Nanobody replacements against a DUF1456 family protein

Target, a DUF1456 family protein from Shewanellaceae: MTNNDILRRLRFALNIHDSKMIRMFARVHREMEPELLLALMKKEDEEDYRPCDNRTLCQFLDALIIEKRGMKPGAGVPQPTNELNNNIILKKIRIALQYKEEDFIEMLALANFRLSKSELSALFRNPDQKNYRYCGDQVMRNFLKGLSIKLRGK

Starting nanobody: QVQLVESGGGLVQAGGSLRLSCAASGRTSSINATAWFRQAPGKEREFVAAVSWDGGTYYADSVKGRFTISRDNAKNTVFLQMNSLKPEDTAVYYCAAGSFLGLSRNSDNYTYWGQGTQVTVSS

Here is the predicted structure of the unmutated complex.
Amino acid sequence: MTNNDILRRLRFALNIHDSKMIRMFARVHREMEPELLLALMKKEDEEDYRPCDNRTLCQFLDALIIEKRGMKPGAGVPQPTNELNNNIILKKIRIALQYKEEDFIEMLALANFRLSKSELSALFRNPDQKNYRYCGDQVMRNFLKGLSIKLRGK
Amino acid sequence: QVQLVESGGGLVQAGGSLRLSCAASGRTSSINATAWFRQAPGKEREFVAAVSWDGGTYYADSVKGRFTISRDNAKNTVFLQMNSLKPEDTAVYYCAAGSFLGLSRNSDNYTYWGQGTQVTVSS
Repeated sequence: MTNNDILRRLRFALNIHDSKMIRMFARVHREMEPELLLALMKKEDEEDYRPCDNRTLCQFLDALIIEKRGMKPGAGVPQPTNELNNNIILKKIRIALQYKEEDFIEMLALANFRLSKSELSALFRNPDQKNYRYCGDQVMRNFLKGLSIKLRGK
Repeated sequence: QVQLVESGGGLVQAGGSLRLSCAASGRTSSINATAWFRQAPGKEREFVAAVSWDGGTYYADSVKGRFTISRDNAKNTVFLQMNSLKPEDTAVYYCAAGSFLGLSRNSDNYTYWGQGTQVTVSS
């Protein structure tokens, strides 16, 4: 599962059109060219595909947090990182949507996927903790599918 | 690589019982989810039951209360105890396994598959 897949699925579930995507990137000091945005929405086997790097996906997720939650007074735009994995992506989505563990379990269940509360909790722990578990692509894919079903009916 | 071998299928009268086994070999430490699917002639493959490495279970509504999935970690074997069998349970039963966390009803999530074992329930 690529960063492009995550970006496409997330914007689809949240029904974010291209013009709003560009405005959201601008809020995190990223001038997104319309042609680049279209290339980022391509699948790997499509012409004009451009891989979405971790910095770009991080910028989108941070822009989404600002869009959904606003900025704290006096806070600056977060600096994007190159260190991005499915655990960090889920954490940023959780913050943006203000989801609790029950909401994640509900989204997964809509996609016919069962995850226990303890398994989900392990995904959100700090990587240094002994009960930390990596979030696999199956969990991410099924969460985004469930989110799409919940918010779009599909 | 992981190889899965089903056994325990056969012919049984309605109301009877069978116990299926799925023996795993190879890099079995990577397995976190093991499931049974079944396919009757002319029908789509359907989910039956799954068990996680930590003992959590997931059942199709049509088998809940009649079937029990369990695992023996020492032998890398997963069992499906099928009680109160009905003619509608007649199918080829497939064992499937994956390395992902959690349990899925969707066959596309499972990487490794057995060859299947025939279960026939006569009226």

The site combines the target's Asn112–Leu115 loop and loop residue Arg133 with helical residues Ala111, Glu119, Leu123, Gln138, Val139 and Asn142. The nanobody approaches through CDR2 and CDR3 and is numbered sequentially, not by an antibody scheme. All structures and effects on binding here are computed, not measured. Each step modifies the current lead, initially the starting nanobody, and is compared with it.

Step 1. p.Tyr58Glu gives a predicted loss. In CDR2, Tyr58 rests against the target's Arg114. Glutamate could in principle pair with that arginine, but the variant has no reliable placement, suggesting that the ring matters more than charge.

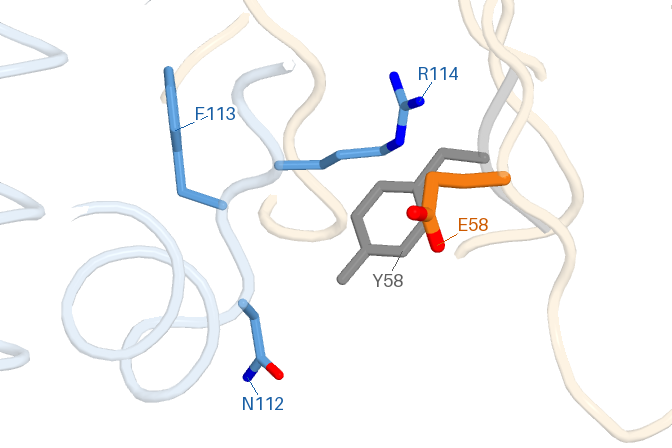
p.Tyr58Glu beside target Asn112, Phe113 and Arg114, with the old side chain gray, the new one orange and target residues blue. Only one of the repeated predictions is pictured each time, with dashes for its possible hydrogen bonds; a bond that most other predictions lack is treated as absent in the text.

Step 2. Together, p.Tyr58Asp and p.Leu101Phe bring a predicted loss. The first removes the ring from target Arg114; the second enlarges a CDR3 side chain lying against target Leu115, Glu119 and Leu123. The binding mode becomes uncertain, and either could be responsible.

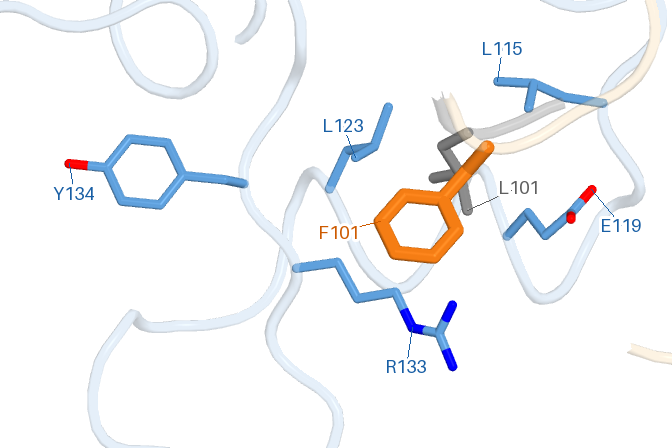
p.Leu101Phe near target Leu115, Glu119 and Leu123.

Step 3. A predicted loss follows p.Phe100Tyr. Phe100 in CDR3 meets the target's Phe113 and Gln138. With tyrosine the model cannot settle on a complex, perhaps because the added hydroxyl is poorly accommodated.

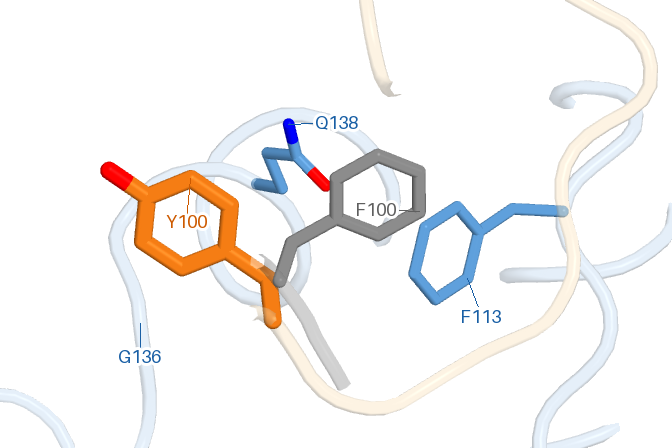
p.Phe100Tyr with target Phe113, Gly136 and Gln138.

Step 4. Combining p.Asp54Asn and p.Tyr58Trp yields a predicted gain, and this becomes the current lead. Asp54 places a negative charge near target Glu119, whereas neutral Asn54 only grazes it. Trp58 extends the old Arg114 contact to target Asn112 and Phe113, and binder Asn109 gains a backbone hydrogen bond to target Gln138. Reduced repulsion and a broader ring may both help.

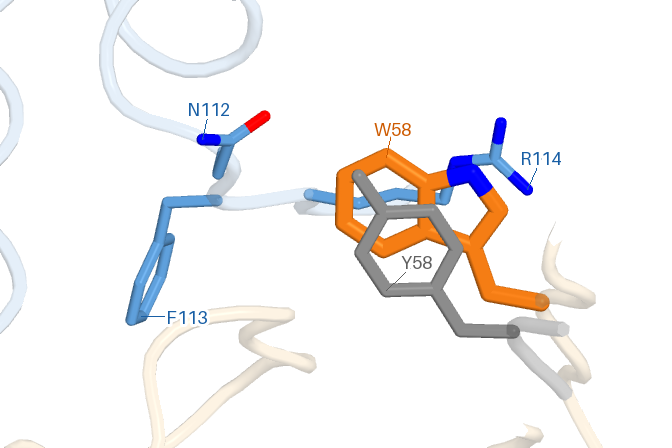
p.Tyr58Trp beside target Asn112, Phe113 and Arg114.

Step 5. p.Leu103Ile with p.Asn109Ile produces a predicted gain, and both are carried forward. Ile103 retains the backbone hydrogen bond to target Arg114 and adds packing against it. Ile109 trades hydrogen bonds with target Gln138 and Asn142 for close contact with Phe113 and Gln138, while binder Asn106 gains a bond to target Asn112. Better nonpolar coverage is a plausible cause, though neither replacement is isolated.

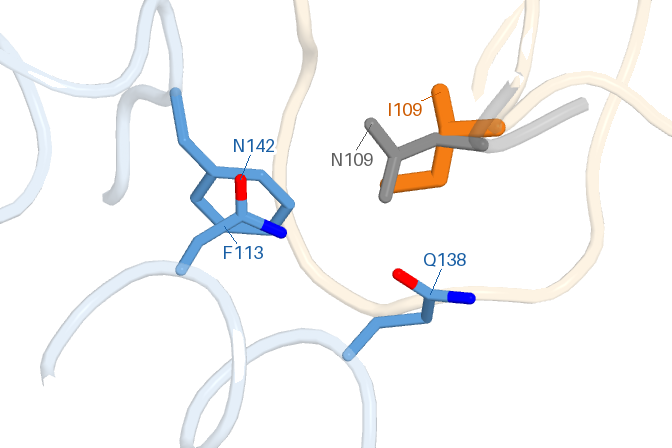
p.Asn109Ile with target Phe113, Gln138 and Asn142.

Step 6. Pairing p.Phe100Tyr with p.Ile109Leu causes a large predicted loss. Both original residues cover target Phe113 and Gln138, and the variant cannot be placed with confidence. Tyrosine is already unfavorable alone in step 3, so leucine's share is unknown.

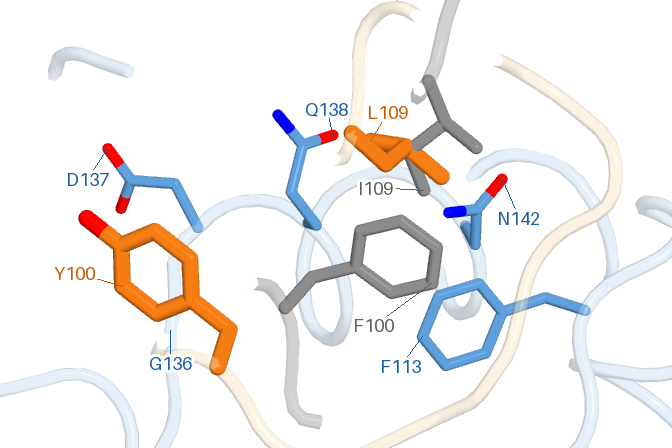
p.Ile109Leu and p.Phe100Tyr near target Phe113, Gln138 and Asn142.

Step 7. p.Arg105Leu leaves predicted binding essentially unchanged, and the current lead stays. Leucine keeps the backbone bond and packing with target Asn112 and also reaches Arg114. Elsewhere, binder Ser52 and Asn54 gain hydrogen bonds to target Glu119 and Ser118, respectively, but binder Thr57 loses its bond to Arg114 and Trp58 leaves Asn112 and Phe113. The arginine's charge appears dispensable.

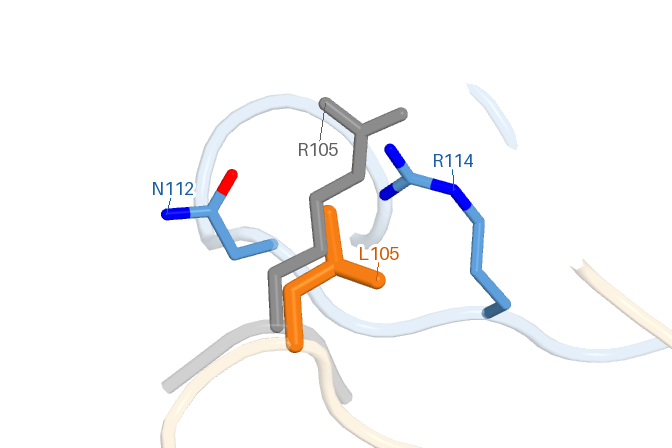
p.Arg105Leu beside target Asn112 and Arg114.

Step 8. With p.Ser104Lys comes a large predicted loss. Ser104 bonds to the backbone of target Asn112 and sits against Phe113. No dependable complex emerges with lysine, whose long, charged side chain probably does not fit this spot.

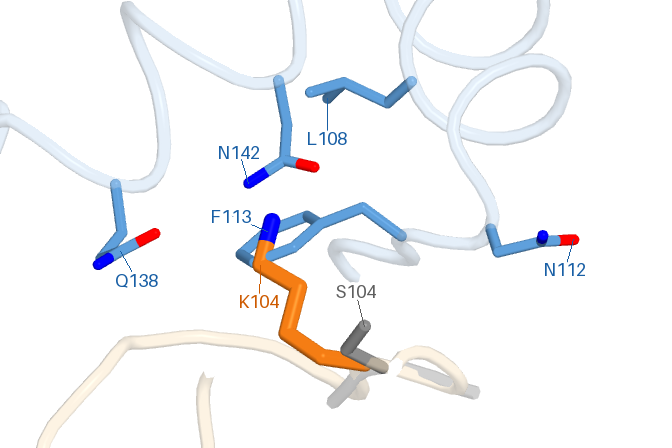
p.Ser104Lys, overlaid on the earlier design's pose, near target Asn112 and Phe113.

Step 9. p.Leu101Ile plus p.Gly102Ile results in a large predicted loss. Leu101 contacts target Leu115 and Glu119, while Gly102 skims those residues, Phe113 and Arg114. The variant's position is unresolved. A bulky side chain in place of glycine may crowd the interface, but branching at 101 could also contribute.

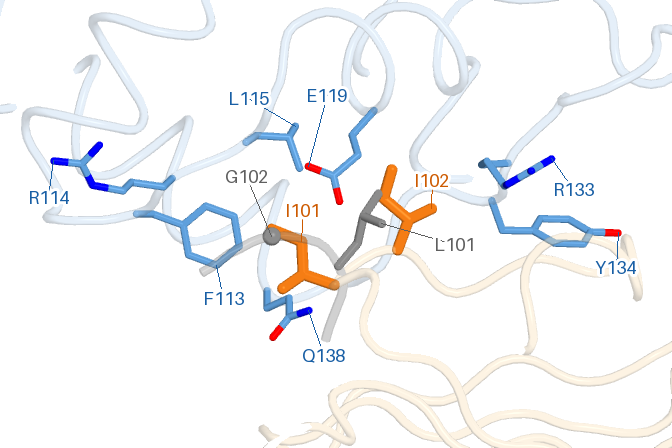
p.Leu101Ile and p.Gly102Ile near target Phe113, Arg114, Leu115 and Glu119.

Step 10. The outcome of p.Leu101Thr with p.Arg105Pro is a large predicted loss. Thr101 still touches target Leu115 and Glu119. Pro105 stays against target Asn112 but loses the backbone bond, consistent with proline's lack of an amide hydrogen. Binder Asn106 also loses its bonds to target Ala111 and Asn112, and Ile103 its packing with Arg114. Proline may distort CDR3, although a cost from threonine is not excluded.

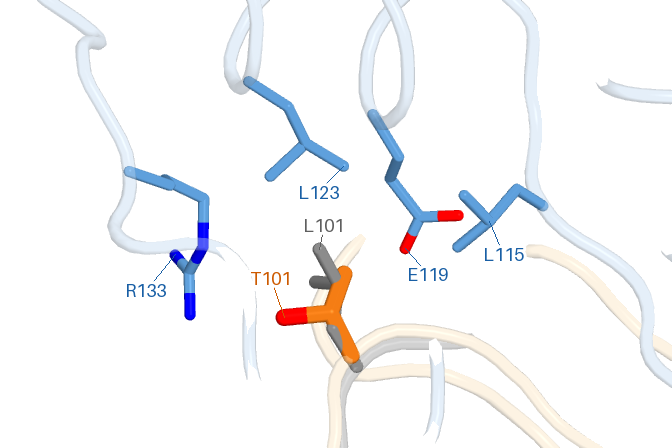
p.Leu101Thr with target Leu115, Glu119 and Leu123.

Step 11. p.Trp53Ile brings a predicted gain and joins the current lead. Trp53 in CDR2 only brushes target Glu119 and Arg133, and Ile53 makes no consistent target contact. Binder Asn106 loses its bond to target Asn112. These contacts do not explain the gain.

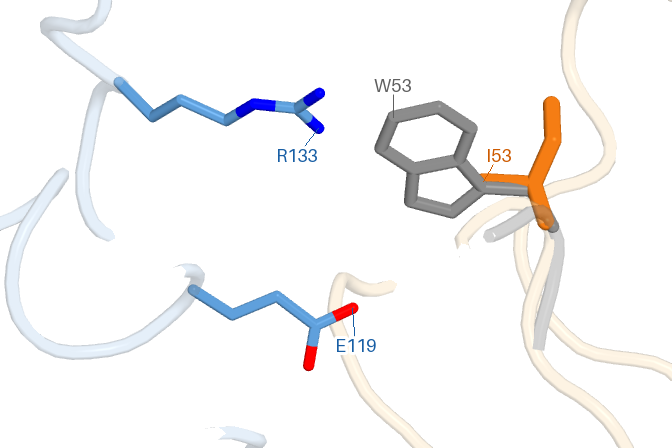
p.Trp53Ile near target Glu119 and Arg133.

Step 12. Introducing p.Trp58Val and p.Phe100Gln leads to a large predicted loss. This removes the binder's rings from target Asn112–Arg114 and from Phe113 and Gln138, leaving no trustworthy binding mode. Lost aromatic surface is a likely cause, though the two effects cannot be separated.

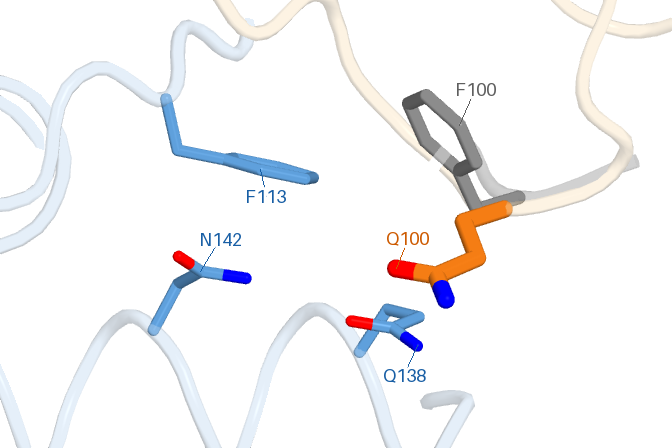
p.Phe100Gln, overlaid on the earlier design's pose, with target Phe113, Gln138 and Asn142.

Step 13. p.Phe100Arg alone gives a large predicted loss. Arginine keeps contact with target Gln138 but not Phe113. Binder Leu101 gains a backbone bond to Gln138, while Ile109 loses its packing there. Alongside the tyrosine and glutamine variants, this suggests that position 100 needs a wholly nonpolar side chain.

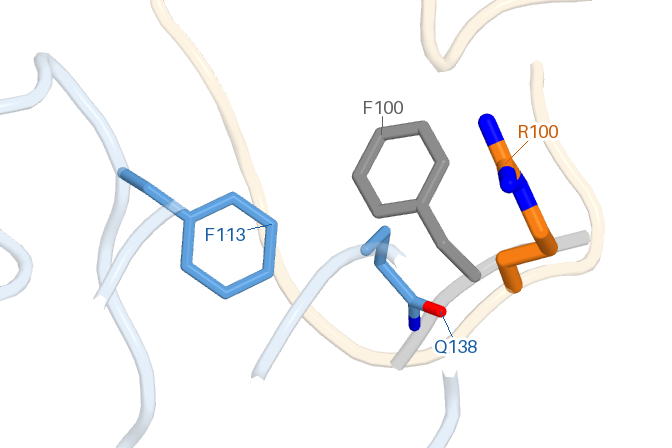
p.Phe100Arg with target Phe113 and Gln138.

Step 14. For p.Asn54Gln with p.Arg105Ser, the result is a predicted loss. In the current lead Asn54 hydrogen-bonds to target Glu119; the longer glutamine keeps only the packing. Ser105 preserves the backbone bond to target Asn112 but gives up packing against it. Target Arg114 also loses binder Thr57's bond and Ile103's packing. Either replacement could account for this looser fit.

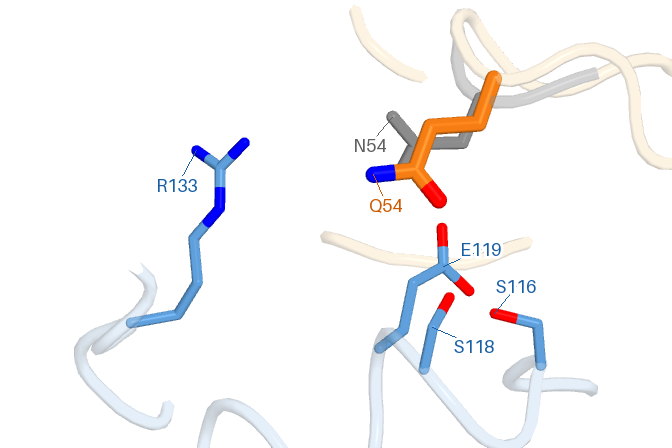
p.Asn54Gln near target Ser118, Glu119 and Arg133.

Step 15. p.Asn54Glu and p.Gly102Ser together incur a large predicted loss. Glutamate swaps the hydrogen-bond donor to target Glu119 for a like charge, and serine adds a side chain where glycine skims target Phe113–Leu115. The complex is no longer well defined; repulsion, crowding or both may be responsible.

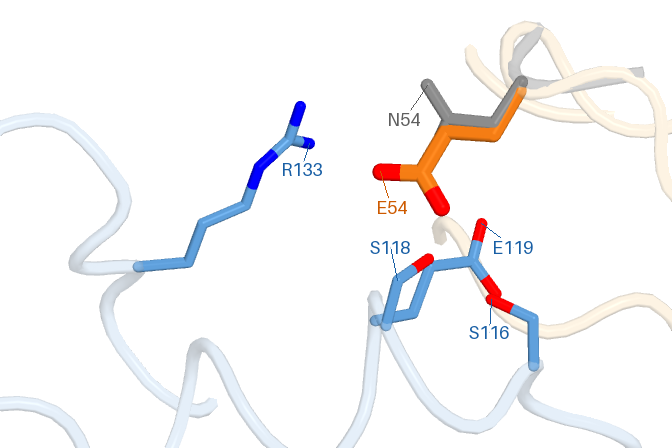
p.Asn54Glu, overlaid on the earlier design's pose, near target Ser118, Glu119 and Arg133.

The best design is the lead from step 11, carrying p.Trp53Ile, p.Asp54Asn, p.Tyr58Trp, p.Leu103Ile and p.Asn109Ile. It shows a large predicted gain over the start, with a confidently modelled interface.

Final nanobody: QVQLVESGGGLVQAGGSLRLSCAASGRTSSINATAWFRQAPGKEREFVAAVSINGGTWYADSVKGRFTISRDNAKNTVFLQMNSLKPEDTAVYYCAAGSFLGISRNSDIYTYWGQGTQVTVSS

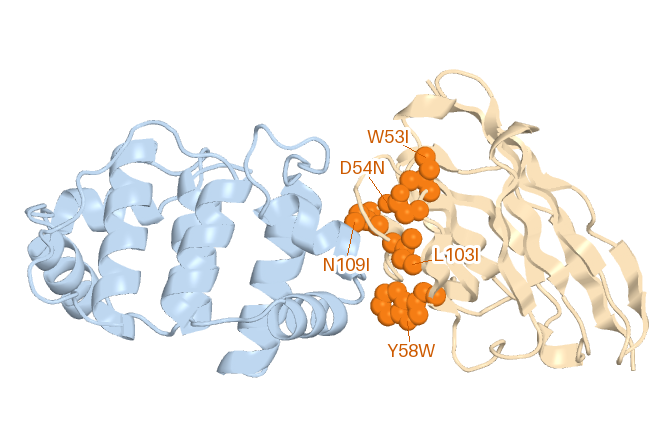
The final complex, with the target pale blue, the binder pale orange and side chains that differ from the start as orange spheres.

Against this target, the predictions favor a binder that follows the Ala111–Arg114 backbone with hydrogen bonds, here from binder Thr57 and Ile103 through Asn106. Around these they favor aromatic and aliphatic cover: Trp58 over target Asn112–Arg114, Phe100 and Ile109 over Phe113 and Gln138, Ile103 against Arg114, and Leu101 against Leu115 and Glu119. Binder position 54 appears to suit a short, neutral donor to target Glu119, and small residues fit at 102 and 104. Position 105 accepts arginine or leucine, and 53 does better with isoleucine than tryptophan.

The predictions disfavor losing the ring at binder position 58, polar groups at 100 and lysine at 104. On the less certain evidence of paired replacements, they also argue against an acid at 54, any side chain at 102 and proline at 105.